Substitutions in a minibinder against filarial LAMTOR5

The target was late endosomal/lysosomal adaptor and MAPK and MTOR activator 5 (LAMTOR5) from Filarioidea, or possibly one domain of it. Its site consisted of a largely hydrophobic helix face, an exposed strand edge alongside it, and the surrounding loops.

Target sequence: MESQLEKLADEMVTKEQVKGVLCADESGLNVCSRGTLSNAAGDAAVNLLKLASNLEPSLPMSSIVIELTGIDGSALYMTKEGALTTAVHRIDRKSRDFD

Starting minibinder, 93 residues: NNETITVTVIVKVGDEVEKVTVNVGEGGKVSSLLKIAKILAKDYAEEAIKLLPEVNPIFKKALKSGEPVKFELRIFLPKKKRTYTFIFIVKKN

Co-folded model of the target and the binder:
Amino acid sequence: MESQLEKLADEMVTKEQVKGVLCADESGLNVCSRGTLSNAAGDAAVNLLKLASNLEPSLPMSSIVIELTGIDGSALYMTKEGALTTAVHRIDRKSRDFD
Amino acid sequence: NNETITVTVIVKVGDEVEKVTVNVGEGGKVSSLLKIAKILAKDYAEEAIKLLPEVNPIFKKALKSGEPVKFELRIFLPKKKRTYTFIFIVKKN
């Protein structure tokens, strides 16, 4: 299981728009991460999804999508699938010229 | 039936969490959902502040320098056709 997740994470960060990925278990422990996302981000991502579910407690957490956008045109997307919380750090390269 | 609730908060970064001010954006009134969103806004800001420095060096640098930084948290509930939008203006004193 972990090696399959690590292969998927490695594949995702080869995409130009994807700068980091993280998968955490329900306790917030990092199962796998790559790029800009570190072990410390897992706890916060899991907690944020739990807090978001309190807005509509009758809905499953898997139906919630969180987008956190900053000032550099980057976004952090967080979802839950099964027992895993996945966070993906993306930058829309079409709209940026830093590069 | 598509409802967007906009909440603006003011938060300090690091170990100091100062006053969290929740403001209601304009548009429709959804008073029960808004009450829940206002209660949760501080906790959302605290978790977002832990995540953004990990992925956004410009945000991290601005916070250390004391410059105000704006970011948005959107929570999509597509089955209910609802989006909650939280706008945070964060400044370290």
């Amino acid at each position: 299981m972990e090696s399959q997740l690590e292969k998927l994470a490695d594949e995702m960060v080869t995409k130009e728009q994807v700068k980091g990925v993280l998968c955490a278990d329900e306790s917030g422990l990092n199962v796998c991460s790559r790029g800009t996302l570190s072990n410390a981000a897992g706890d916060a991502a899991v907690n944020l999804l739990k807090l978001a579910s309190n807005l509509e407690p009758s809905l499953p957490m898997s139906s919630i999508v969180i987008e956190l956008t900053g000032i550099d045109g980057s976004a952090l997307y967080m979802t839950k699938e099964g027992a895993l919380t996945t966070a993906v750090h993306r930058i829309d390269r079409k709209s940026r010229d830093f590069d | 039936n598509n409802e967007t609730i906009t909440v603006t908060v003011i938060v300090k970064v690091g170990d100091e969490v100062e006053k969290v001010t929740v403001n209601v954006g304009e548009g429709g009134k959804v008073s029960s959902l808004l009450k829940i969103a206002k209660i949760l806004a501080k906790d959302y800001a605290e978790e977002a502040i832990k995540l953004l420095p990990e992925v956004n060096p410009i945000f991290k640098k601005a916070l250390k320098s004391g410059e105000p930084v704006k970011f948005e948290l959107r929570i999509f509930l597509p089955k209910k056709k609802r989006t909650y939008t939280f706008i945070f203006i964060v400044k370290k004193n």

Every structure and binding outcome here came from computation rather than experiment.

At the start, the binder's first helix lay against the target helix carrying L48, L51 and L55, while its third strand paired with target V65, E67 and T69. Each candidate was built from the incumbent, meaning the best design so far, and compared with it. All substitutions were in the binder.

Candidate 1, R74Y/R82K, yielded a binder predicted to be about equivalent to the starting design, which stayed the incumbent. On the third strand, tyrosine gave up the salt bridge from R74 to target E67 but kept the packing and the backbone hydrogen bond. On the fourth strand, lysine preserved the salt bridge to target E56. The charge pair with E67 therefore looked dispensable, at least in this combination.

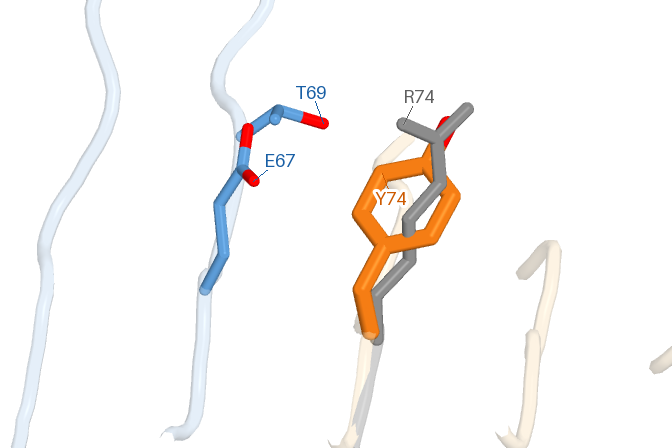
R74Y beside target E67 and T69, with the old side chain in gray, the new one in orange and target residues in blue. Dashes in these pictures mark polar contacts in a single prediction; the text counts only contacts that most of the models share.

Candidate 2, K80V, appeared to have no real effect on predicted binding and was not kept. The lysine, in the loop after the third strand, had formed a salt bridge with target E56 and rested against target L59. Valine kept only the latter contact. Binder R82 also paired with E56, which may have made the lysine's charge redundant.

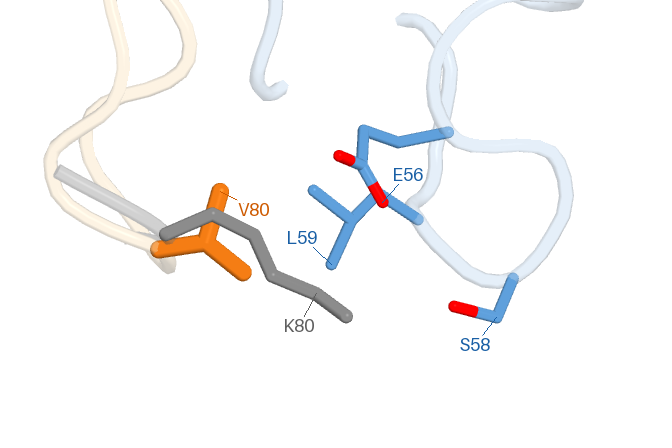
K80V with target E56, S58 and L59.

Candidate 3, E72L/R82M, was modelled to bind about as well as the incumbent, so the starting design remained. Leucine maintained the strand pairing with target T69, which depended on backbone atoms. Methionine lost the salt bridge and only grazed target E56, but binder K80 now packed against that glutamate and may have compensated.

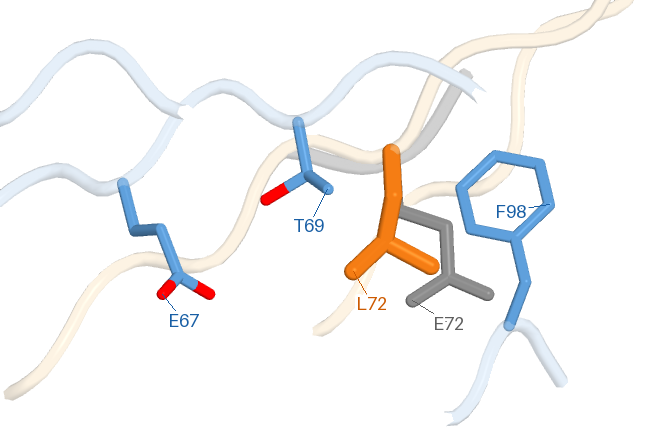
E72L with target E67, T69 and F98.

In candidate 4, E47H/L77Y, predicted affinity increased, and this became the incumbent. Histidine, on the first helix, lay against target N47 and L48 much as glutamate had. On the third strand, tyrosine retained the leucine's contacts with target E56, L59 and I64 and added a hydrogen bond to the backbone of target A52. Nearby, binder K80 lost its salt bridge to E56. A ring tipped with a hydroxyl suits a hydrophobic niche with a backbone carbonyl in reach, although the two substitutions were not tested separately.

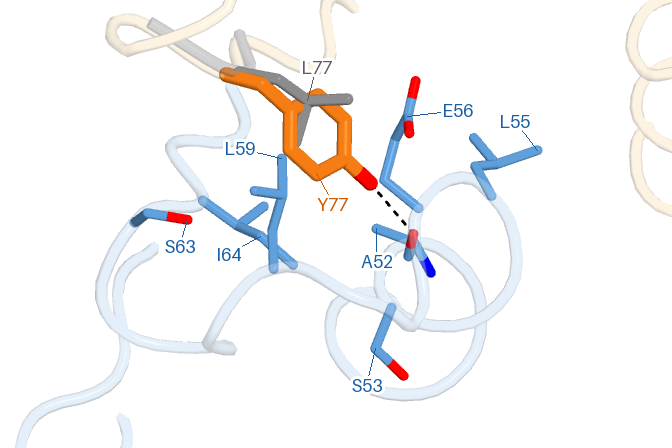
L77Y among target A52, E56, L59 and I64.

Candidate 5, L73R, yielded a far looser binder by prediction and was discarded. The leucine, on the third strand, had nestled against target I66 and L68. The variant could not be placed reliably on the target, so its contacts were unknown. Most likely a long, charged side chain could not be accommodated between those hydrophobic residues.

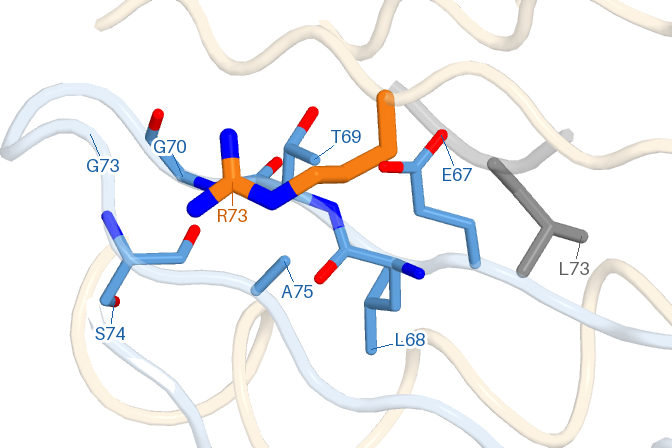
L73R laid onto the earlier design's pose, near target E67, L68, T69 and S74.

Candidate 6, P78L, appeared to improve computed binding and was carried forward. Proline, just past the third strand, had made only glancing contact with target S63. Leucine formed a backbone hydrogen bond with S63 and packed against both it and target V65, while binder K79 picked up target P60 and S63. Proline lacks an amide hydrogen and restricts the backbone, so replacing it plausibly extended the strand pairing as well as adding hydrophobic surface.

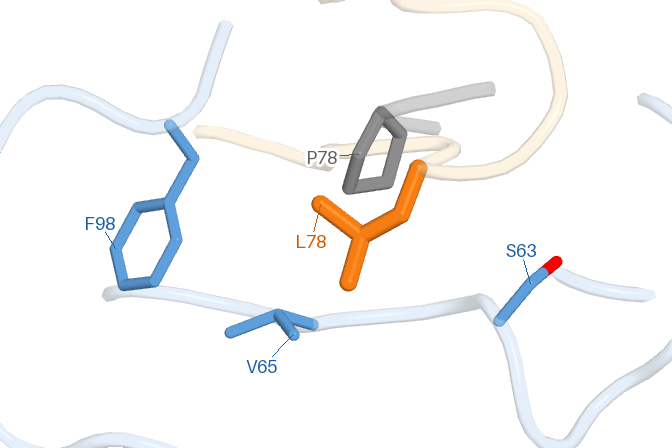
P78L with target S63, V65 and F98.

Candidate 7, Y77S/Y84H, was predicted to associate far less readily than the incumbent and was dropped. Serine was too short to reproduce the tyrosine's hydrogen bond to target A52 or its packing among E56, L59 and I64. On the fourth strand, histidine still reached target L55 but lost the packing and hydrogen bond with E56. Both positions gave up polar and nonpolar contacts, so the cost could not be assigned to either alone.

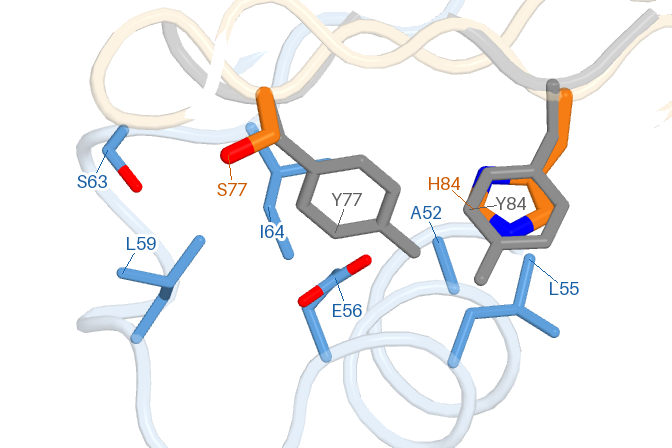
Y77S/Y84H with target A52, L55, E56, L59 and I64.

With candidate 8, I49K/E54L, expected affinity decreased, and the incumbent stood. Both positions lay on the first helix, where neither residue at 49 made lasting contact with the target. E54 had hydrogen bonded to the side chain and backbone of target S38, which a leucine side chain cannot do, and its replacement merely brushed target A44 and L68. Binder D43, H47 and A48 also lost packing, suggesting that the helix had shifted without its polar anchor.

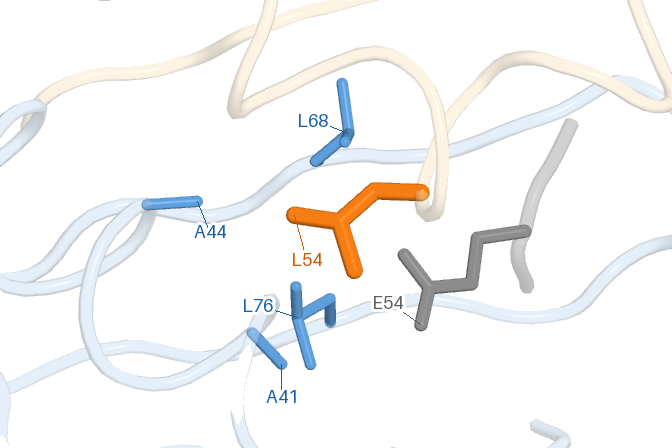
E54L near target A41, A44, L68 and L76, with the old binder laid onto the new pose.

Candidate 9, H47E/I49K/E54L, yielded a binder modelled as looser than the incumbent and was set aside. Here L54 did settle against target A44 and L68, but the hydrogen bonds to target S38 were again missing. Position 47 exchanged its packing on target A44, N47 and L48 for a marginal touch on target L51, and K49 stayed off the interface. The new hydrophobic contact apparently did not repay those losses.

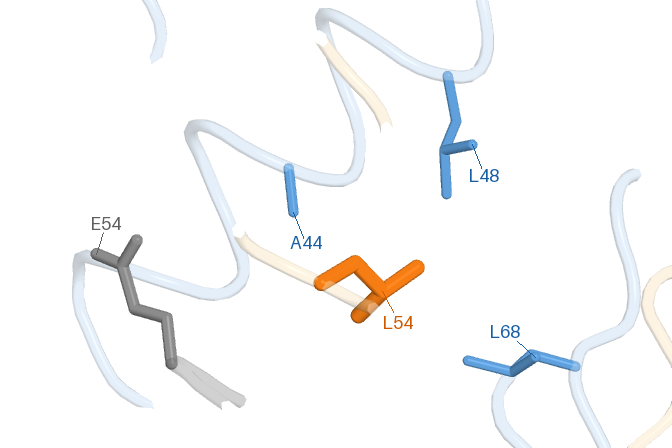
E54L near target A44, L48 and L68, with the old binder laid onto the new pose.

Candidate 10, L40R, appeared to leave predicted binding about unchanged and was not adopted. In the incumbent, this first-helix leucine scarcely reached target L55, whereas the longer arginine lay against L55 and P57. Binder Y44 gained contacts along the target helix while binder D43 and H47 lost some, so gains and losses may have cancelled.

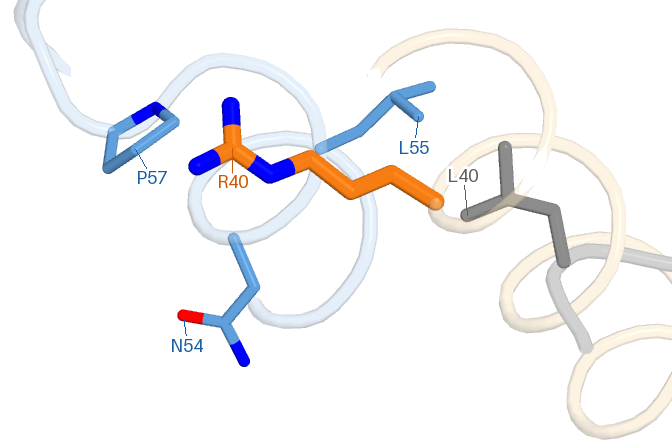
L40R near target N54, L55 and P57, with the old binder laid onto the new pose.

Candidate 11, L52R, was expected to associate less readily than the incumbent and was rejected. The leucine, on the first helix, had helped cover target L68. Arginine gave up that contact and only skimmed target G70, which suggested again that the surface around L68 favored nonpolar partners.

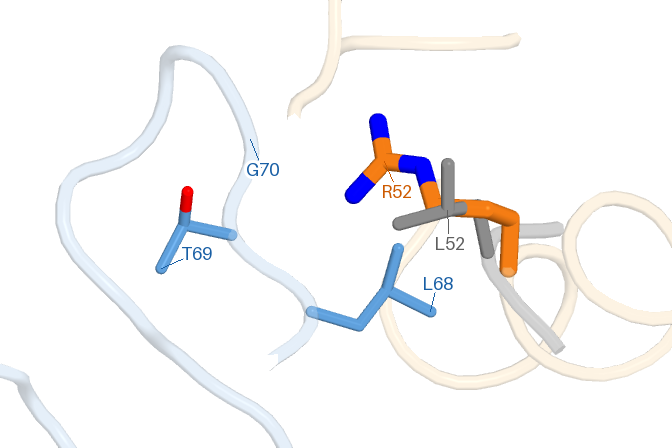
L52R with target L68, T69 and G70.

In candidate 12, A48V, computed affinity fell, so alanine stayed. Valine kept this helix position's contact with target L68 and added target L48, but binder L52, a turn away, lost its own hold on L68. The branched side chain may have crowded a closely fitted spot, and valine is also less comfortable in a helix than alanine.

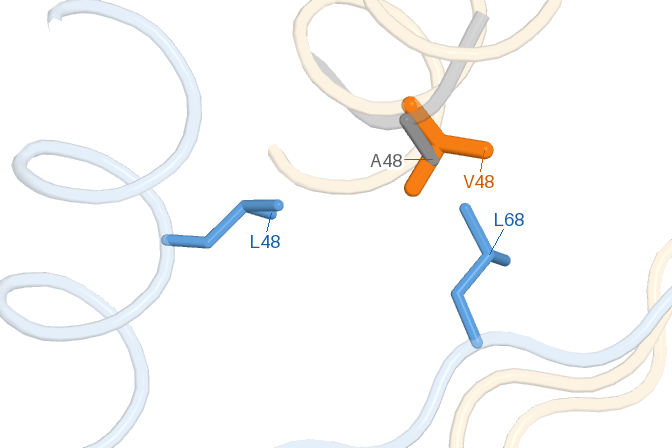
A48V with target L48 and L68.

Candidate 13, H47E/K80P/K81G, yielded a weaker predicted binder and was not kept. Glutamate preserved the packing on target A44, N47 and L48 and added a hydrogen bond to N47. Proline still touched target L59, and position 81 had no stable contact before or after. The visible loss was at binder K79, which left target P60 and S63. Adjacent proline and glycine could have reshaped the turn, though no substitution was isolated.

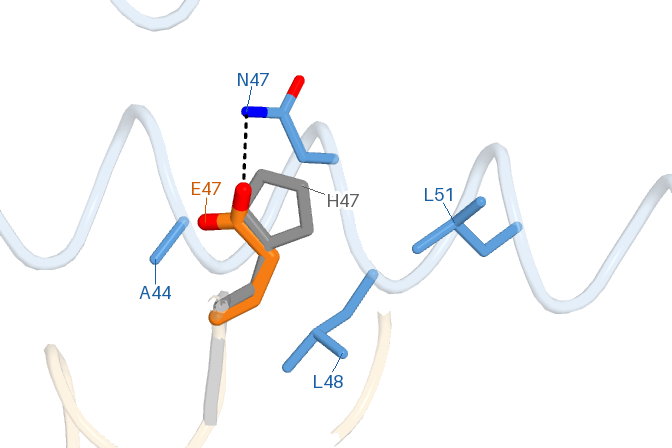
H47E with target A44, N47, L48 and L51.

Candidate 14, R82K, appeared to impair modelled binding, and arginine was retained. Both residues formed the salt bridge with target E56, so the contacts did not explain the result. Lysine and methionine had been tolerated here in candidates 1 and 3, alongside other substitutions. Perhaps arginine's broader charged group mattered more once binder K80 no longer paired with E56.

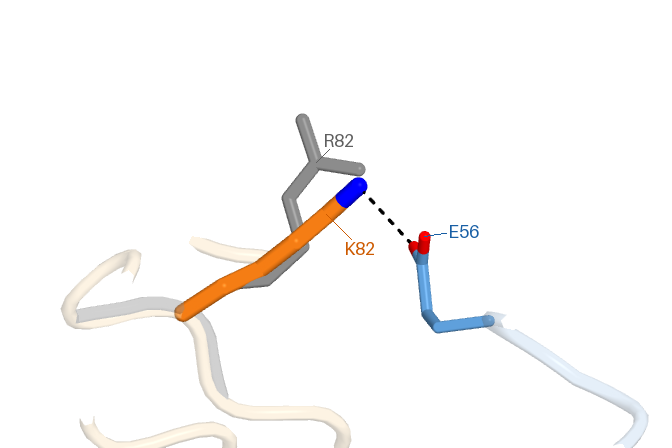
R82K with target E56.

Candidate 15, F71K, was computed to associate far less readily than the incumbent and was discarded. The phenylalanine, on the third strand, had leaned on target L68, while lysine made only faint contact with target T69, G70 and I71. As at binder positions 52 and 73, the likely cause was replacing part of the hydrophobic cover of L68 with a charge.

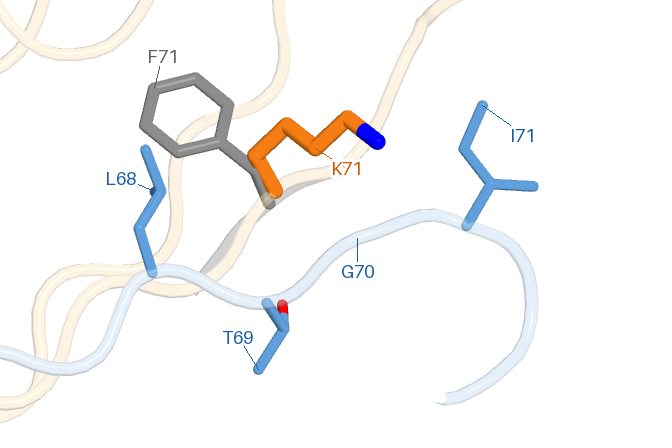
F71K with target L68, T69, G70 and I71.

As a result of K38I/H47E/I49K, candidate 16 gained predicted affinity and became the incumbent. The restored glutamate hydrogen bonded to target N47 and packed against N47 and L48, though it lacked the histidine's contact with A44. Positions 38 and 49, also on the first helix, had no persistent target contact in either form. Elsewhere, binder I36, L40 and Y44 gained packing on target L55, N54 and A52 respectively, while binder F71 slipped off target L68 and K79 off target P60.

The helix may have seated differently, but no single substitution could take the credit, and both H47E and I49K had appeared in candidates that fared worse. Losing the F71 contact without an overall penalty also suggested that F71K had suffered from the introduced charge, or from disturbing the binder's fold, more than from that contact alone.

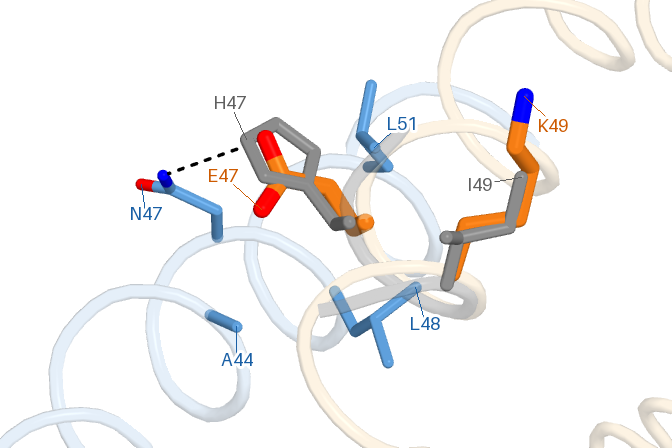
H47E/I49K with target A44, N47, L48 and L51.

Candidate 16 was the best design overall, with a confidently modelled interface and far better predicted binding than the start. It carried K38I/I49K/L77Y/P78L, position 47 having returned to glutamate.

Final sequence: NNETITVTVIVKVGDEVEKVTVNVGEGGKVSSLLKIAIILAKDYAEEAKKLLPEVNPIFKKALKSGEPVKFELRIFYLKKKRTYTFIFIVKKN

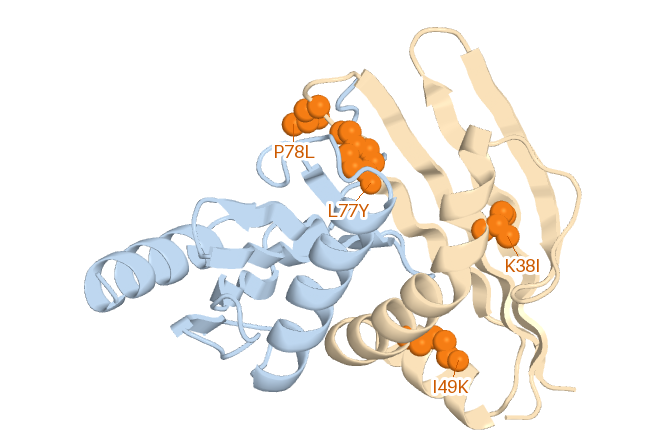
The final complex, with the target in pale blue, the binder in pale orange and the side chains that differ from the start as orange spheres.

Taken together, the predictions favored a binder strand paired with target T69, E67 and V65 and extended to S63, with leucine rather than proline at binder position 78. They favored nonpolar side chains around target I66 and L68, supplied by binder L51, L52 and L73, with a small alanine at 48 and phenylalanine retained at 71. Around target A52, L55 and E56, the preferred set was tyrosine at binder positions 77 and 84, each combining packing with a hydrogen bond, and arginine at 82. Glutamate at binder position 54, bonded to target S38, also seemed worth keeping, though it was never changed alone.

Binder positions 40, 72, 74 and 80 each tolerated a substitution without predicted gain. The predictions disfavored positive charge in the cluster around target L68, extra bulk at binder position 48, shrinking both tyrosines together and, less certainly, proline and glycine at binder positions 80 and 81.